The surface covered by this binder is made of short helices and a glycine-rich loop. It is lined with lysines and arginines, with a tyrosine and a methionine forming a less polar patch. It belongs to the target, a helix-hairpin-helix domain-containing protein from a Nitrospirota bacterium.

Target sequence: MLPDRQSAAVPNRSSTRRLDLNRATKQDLDALPGVGPKLAERIMKYRQSMGVFQSLDDLRGVKGIGKKTFERIRPLVTVTPGDKSVDRENNAT

Starting minibinder, 93 residues: SNLFRRMSDRDYMRLYRIANYYTRGDEILFYRRARRFLRRNLGLSRRRIRRFWIAFNEFFYEEEEEEYPEEAEEYPPIPQRRFRRFLRRFFSQ

Predicted complex (target, then binder):
């Protein structure tokens, strides 16, 4: 007879899709745990300055994203480097 | 050759001032002015400039998230001694 209780945090398993940082809107980012409106805005500002995210490590250049925040959002996001240059690649290739 | 060794005192102080836009909550100015300065004055590639932003945040703030909460708008000014050390390390690569 063990004092056992279920984990209070229920993993959200209804969707395994990760948010693509290069396609995310500010609203999408705001929905991430630990990311409020101000941090979401900073992520958008950083992406605008970089052009695109090249890897998840690029988040580490964003003001306010330290080790704890990065590890928290890391499993919920991804980078799809489809278009390295904006509007350079189209269906003609 | 070592770009930090060839950096004039005036250019150093410009880059130091740019770095402190980050600490004052003016991160768009930091990214934009750092990109312009690094590209035009020091000839860095877009990739190297992206690495500068990441290395900057890692050197100064990655392990100190507890002292710099994610919602904080302003951080303390960077001590010049630490900034010179960062530049020396970054440009020695």
């Amino acid at each position: 007879m063990l004092p056992d209780r279920q984990s209070a945090a229920v993993p959200n398993r209804s969707s395994t899709r990760r948010l693509d940082l290069n396609r995310a809107t500010k609203q999408d980012l705001d929905a991430l745990p630990g990311v409020g409106p101000k941090l979401a805005e900073r992520i958008m500002k950083y992406r605008q300055s970089m052009g695109v995210f090249q890897s998840l490590d690029d988040l580490r250049g964003v003001k306010g994203i330290g080790k704890k925040t990065f590890e928290r959002i890391r499993p919920l996001v991804t980078v799809t480097p489809g278009d390295k240059s904006v509007d350079r690649e189209n269906n003609a290739t | 050759s070592n770009l930090f060794r060839r950096m004039s005192d005036r250019d150093y102080m410009r880059l130091y001032r740019i770095a402190n836009y980050y600490t004052r909550g003016d991160e768009i100015l930091f990214y934009r002015r750092a990109r312009r300065f690094l590209r035009r004055n020091l000839g860095l590639s877009r990739r190297r400039i992206r690495r500068f932003w990441i290395a900057f945040n890692e050197f100064f703030y990655e392990e100190e998230e507890e002292e710099y909460p994610e919602e904080a708008e302003e951080y303390p000014p960077i001590p010049q001694r630490r900034f010179r050390r960062f530049l020396r390390r970054f440009f020695s690569q």

All binding outcomes here are computed from predicted structures, and nothing is measured. Each trial mutates the parent, meaning the best design so far, and only predicted improvements are carried forward.

Problem 1. What is the binding consequence of E63Q+E70D?

Solution. Predicted binding is essentially unaltered. Binder Glu63 and Glu70 only graze target Lys67 and Arg42, respectively. Gln63 brushes target Gly66 and Asp70 finds no lasting partner, so little is exchanged.

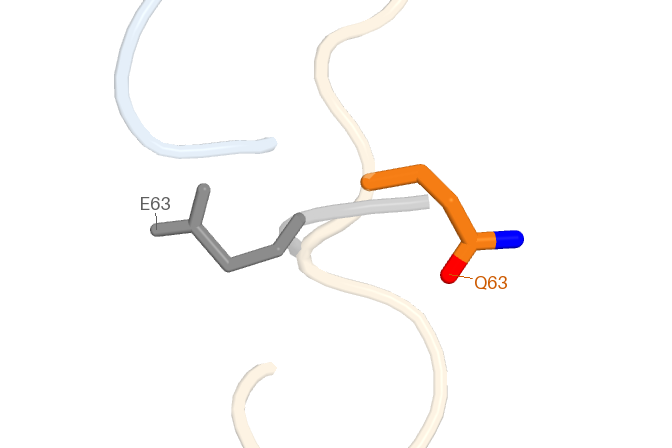
E63Q, with the old binder overlaid on the new pose, the old side chain gray and the new orange; target residues, blue in close-ups, are too distant to appear. Here and below, any dashes link polar atoms that lie close in one sampled model; some don't hold up in repeat predictions, and the text doesn't count them.

Problem 2. Does Y31Q weaken or strengthen the association with the target?

Solution. It is predicted to weaken it. Binder Tyr31 rests against target Tyr46 and Ser49 and hydrogen-bonds to the Gly61 backbone. With glutamine, the binder cannot be placed reliably, probably because an amide cannot replace the ring's broad surface and reach.

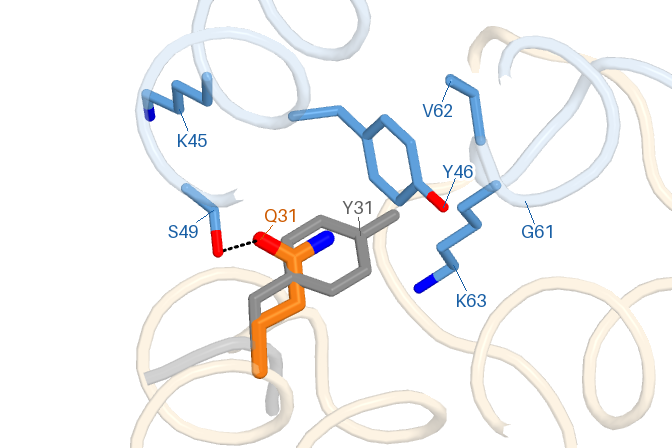
Y31Q among target residues including Tyr46, Ser49 and Gly61.

Problem 3. Does N57Q weaken the interaction?

Solution. Yes, the modelled interaction weakens. Binder Asn57 hydrogen-bonds to the backbone of target Arg60 and Ile65. Glutamine keeps the amide but adds a methylene, and the complex becomes uncertain, suggesting that length matters here.

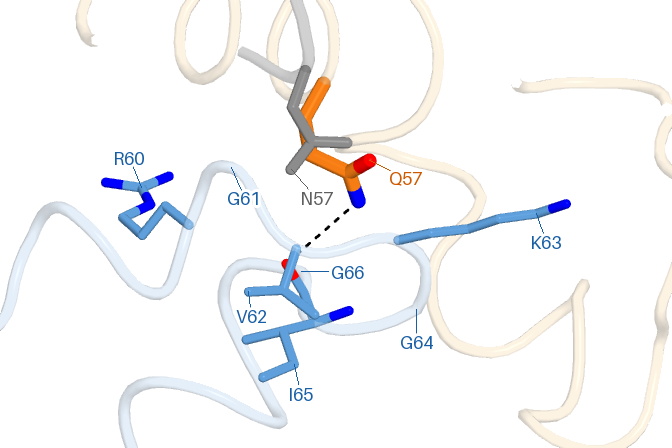
N57Q beside the target stretch from Arg60 to Gly66.

Problem 4. How does E27P+E65I affect binding?

Solution. Predicted binding is reduced. In the parent, binder Glu27 forms a salt bridge with target Arg42, and binder Glu65 lies against target Gly66. The variant has no dependable binding arrangement. Lost negative charge or a proline in the second helix could be responsible, but neither mutation is tested alone.

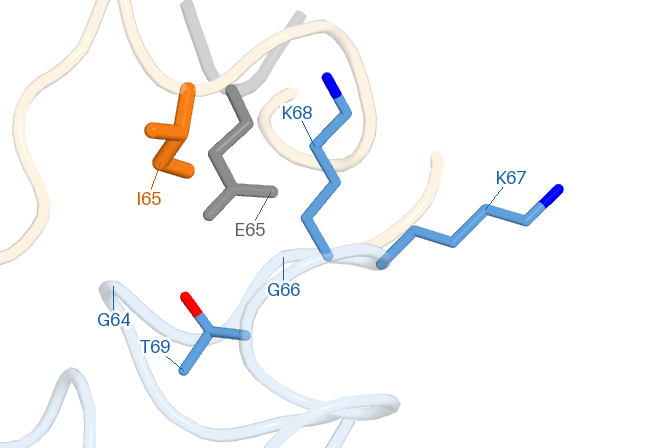
E65I near target Gly66, Lys67 and Lys68.

Problem 5. Does R35K+N57M weaken or strengthen the association?

Solution. It weakens the computed association. Binder Arg35 hydrogen-bonds to the backbone of target Ser49, and lysine is shorter, while methionine lacks the amide of binder Asn57. Either change could matter, and the variant's placement is too uncertain to tell.

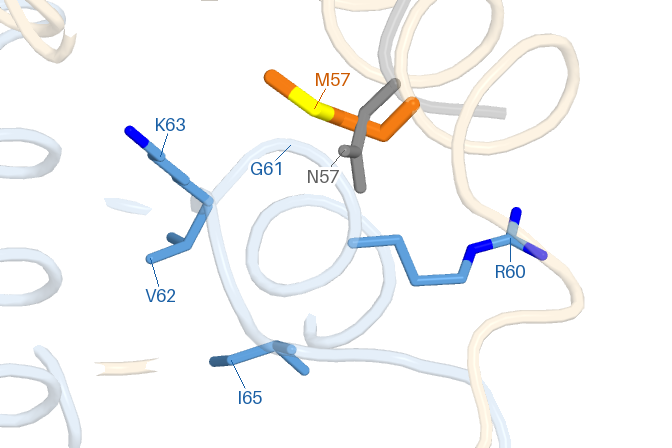
N57M with target Arg60, Gly61 and Ile65.

Problem 6. Does R24E+N57S weaken the interaction?

Solution. Yes, it is expected to. Binder Arg24 only skims target Lys63, whereas binder Asn57 holds the target backbone. No trustworthy complex emerges after mutation. Serine may be too short, though the charge reversal could also contribute.

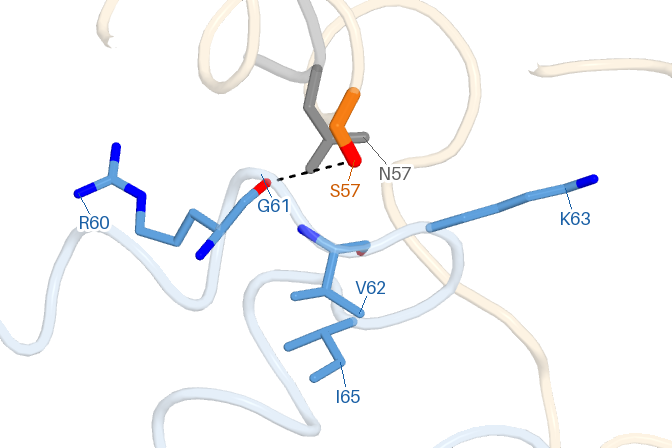
N57S facing target Arg60, Val62 and Ile65.

Problem 7. What does R50Y+Y75R do to binding?

Solution. Modelled binding stays about the same. Binder Tyr50 keeps the arginine's contacts with target Met50 and Gln54 and adds Asp58, while binder Arg75 gives up the tyrosine's contact with target Lys63. The effects may cancel, or both may be small.

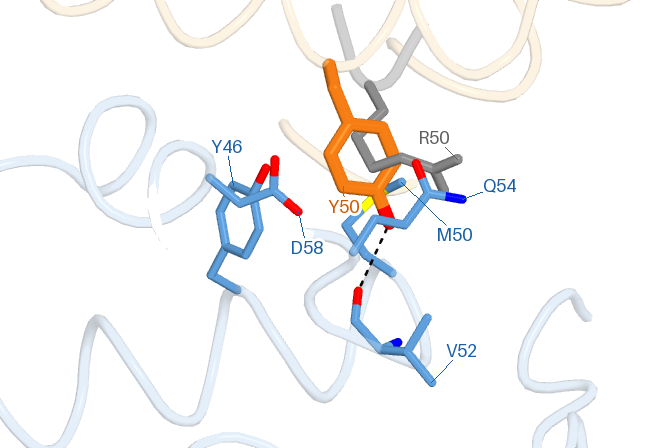
R50Y near target Met50, Gln54 and Asp58.

Problem 8. Does Y22W weaken or strengthen the association?

Solution. It greatly strengthens the predicted association, and this variant becomes the parent. Like tyrosine, binder Trp22 leans on target Lys63 and hydrogen-bonds to it through its own backbone. However, the binder shifts: its Tyr31 and Asn57 gain hydrogen bonds to the backbone of target Lys63 and Gly64, respectively, and its Tyr61 settles against Gly64. The larger ring plausibly helps by reseating the binder along this loop.

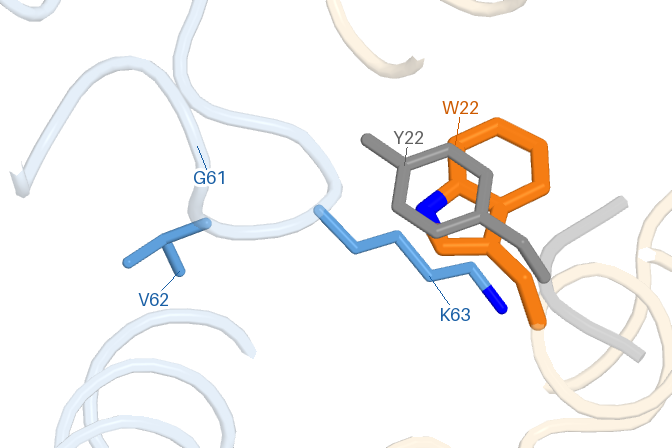
Y22W beside target Gly61, Val62 and Lys63.

Problem 9. Does W53I+E70P weaken the interaction?

Solution. No, the modelled interaction tightens, and both mutations join Y22W in the parent. Binder Trp53 lies against target Tyr46 and Met50, whereas the smaller Ile53 meets Gly61. Binder Pro70 replaces glutamate's glancing contacts with a hydrogen bond from its backbone to target Arg42.

Binder Tyr31, Arg32 and Tyr61 gain contacts with target Met50, Ser49 and Ile65, respectively, although binder Asn57 loses its bond to target Gly64. Less bulk may let the helices settle closer, and proline may steady its loop, but their contributions cannot be separated.

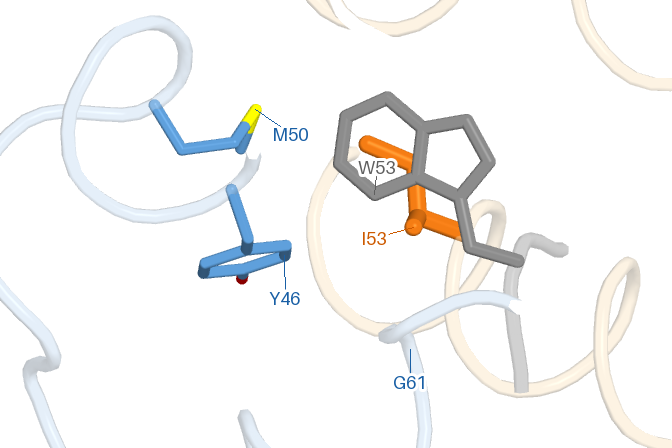
W53I with target Tyr46, Met50 and Gly61.

Problem 10. What is the binding consequence of Y21F?

Solution. Computed binding is essentially unaltered. Neither ring, in the binder's first helix, keeps contact with the target, so the hydroxyl appears dispensable.

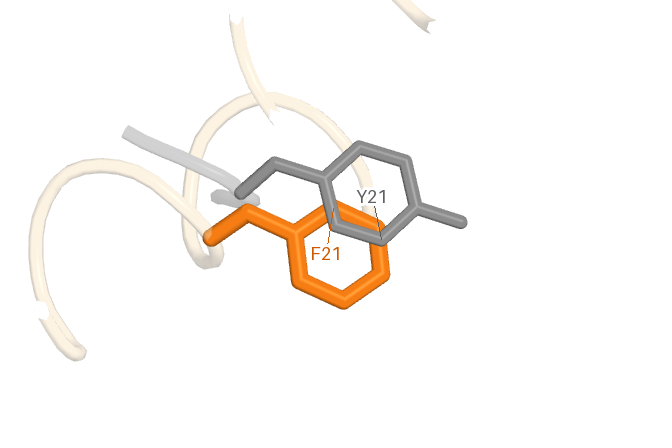
Y21F, with no target residue near enough to show.

Problem 11. Does E73P weaken or strengthen the association?

Solution. It does neither, by prediction. Binder Glu73, in a loop, merely brushes target Lys38 and Lys63, and proline has no steady partner. The hydrogen bond to the backbone of target Lys67 passes from binder Glu62 to Glu63, apparently an even trade.

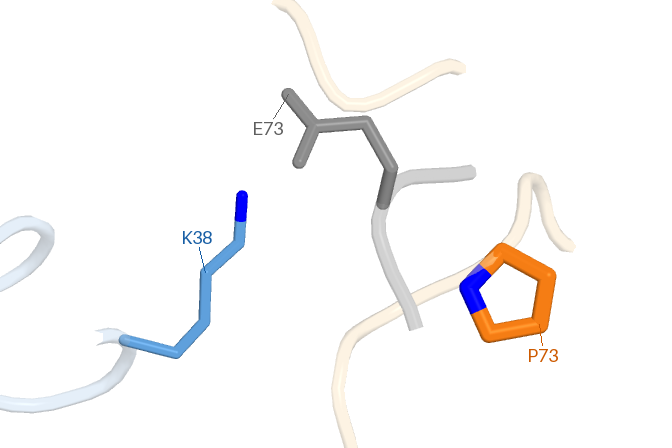
E73P near target Lys38.

Problem 12. Does M7L+E64Y weaken the interaction?

Solution. No, the predicted interaction is essentially unaffected. Neither loop position engages the target before or after. Binder Arg32 and Glu62 lose their contacts with target Ser49 and Lys67, respectively, which suggests these contribute little.

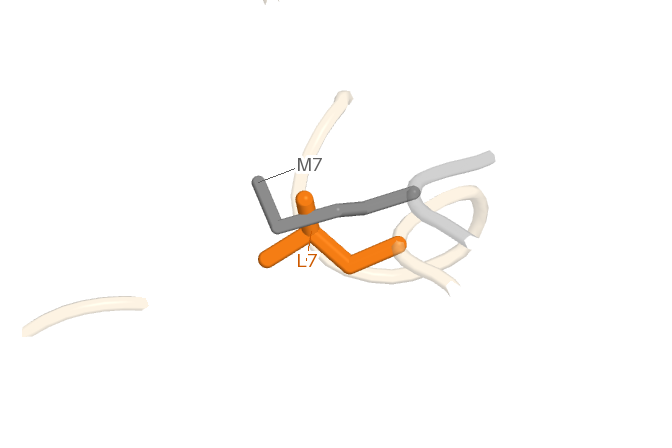
M7L, with no target residue within drawing range.

Problem 13. How does A34M+F60I affect binding?

Solution. Modelled binding is reduced. Neither position has a lasting target contact in either design, yet binder Tyr61 leaves target Ile65 and Gly66, and binder Glu62 loses its hydrogen bond to target Lys67. Altered packing of the binder's second and third helices is a possible indirect cause.

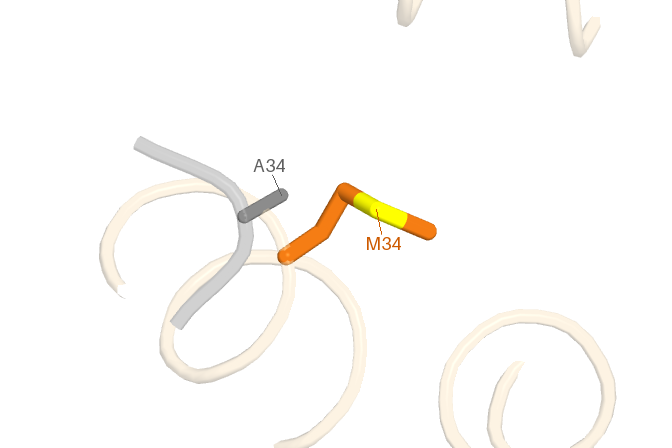
A34M, with no target residue close enough to draw.

Problem 14. Does Q80E weaken or strengthen the association?

Solution. It is expected to do neither. This position in the binder's fourth helix has no steady target partner with either residue. Binder Glu62 stops resting against target Lys67, at no evident cost.

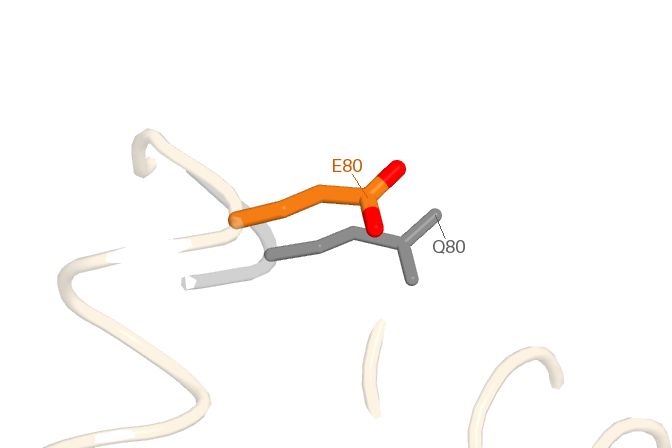
Q80E, with the target too distant to appear.

Problem 15. Does R35Y+N57Y weaken the interaction?

Solution. Yes, it weakens the computed interaction. Binder Tyr35 still touches target Met50 but lacks arginine's hydrogen bond to the Ser49 backbone. Binder Tyr57 lies across target Gly61, Val62 and Lys63, without asparagine's bonds to the backbone of Arg60, Val62 and Ile65.

Binder Tyr61 and Glu62 also lose contacts, while Pro70 and Glu73 gain some. Ring contacts seem a poor substitute for well-placed hydrogen bonds, though neither mutation can be blamed alone.

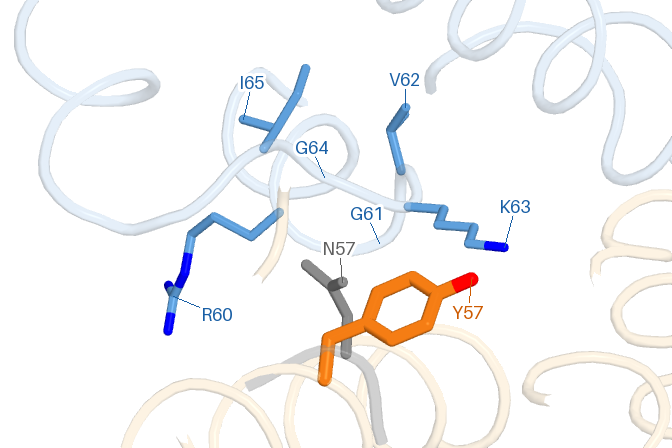
N57Y along the target stretch from Arg60 to Ile65.

Problem 16. What does R32S+E62K do to binding?

Solution. Predicted binding is about the same. Binder Ser32 drops the contact with target Ser49, and binder Lys62 drops those with target Gly66 and Lys67. Binder Glu63 may compensate, since it now meets target Gly66 and hydrogen-bonds to the backbone of Lys67 and Lys68.

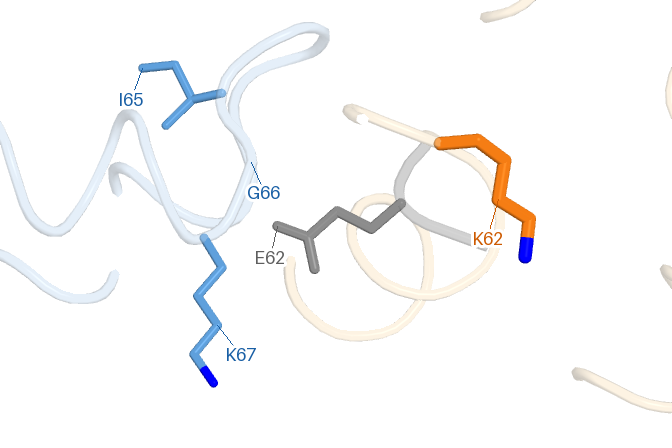
E62K near target Ile65, Gly66 and Lys67.

Problem 17. Does R46K weaken or strengthen the association?

Solution. In the model, it does neither. The swap preserves a positive charge in the binder's third helix, and neither side chain holds on to the target.

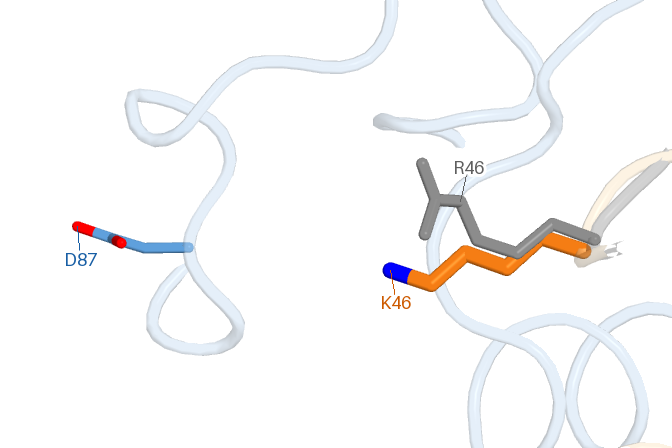
R46K with target Asp87.

The best design carries Y22W+W53I+E70P. It is predicted to bind far better than the start, with a confidently modelled interface.

Final sequence: SNLFRRMSDRDYMRLYRIANYWTRGDEILFYRRARRFLRRNLGLSRRRIRRFIIAFNEFFYEEEEEEYPPEAEEYPPIPQRRFRRFLRRFFSQ

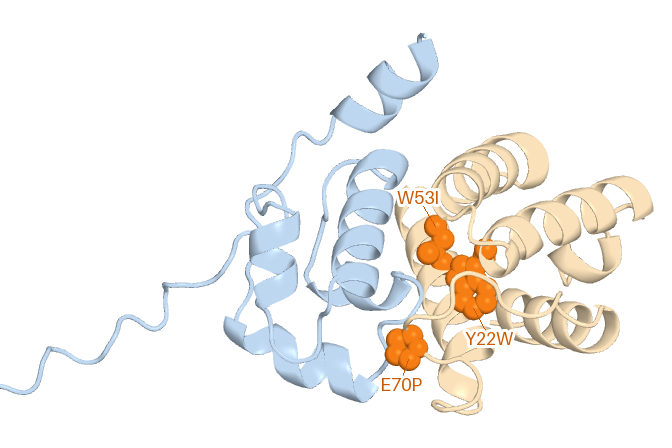
The final complex, with the target pale blue, the binder pale orange and side chains that differ from the start as orange spheres.

The predictions favor a binder that grips the target's backbone from Arg60 to Ile65, where glycines leave the main chain accessible. Binder Asn57 supplies a short amide for this, and binder Tyr31 combines hydrogen bonding with a ring against target Tyr46, Ser49 and Met50. They also favor a large aromatic, Trp22, against target Lys63 and, as a pair, the smaller hydrophobic Ile53 and the rigid Pro70.

Around this centre, the favored design keeps its Tyr61 ring on the target loop, its Arg35 bonded to the backbone of target Ser49, and its acidic Glu27 and Glu58 paired with basic target residues, although none of these is tested alone. The predictions tolerate many peripheral changes. They argue against replacing binder Asn57, removing the ring of Tyr31, and the pairs E27P+E65I and A34M+F60I, the latter a reminder that residues outside the interface may help hold it in shape.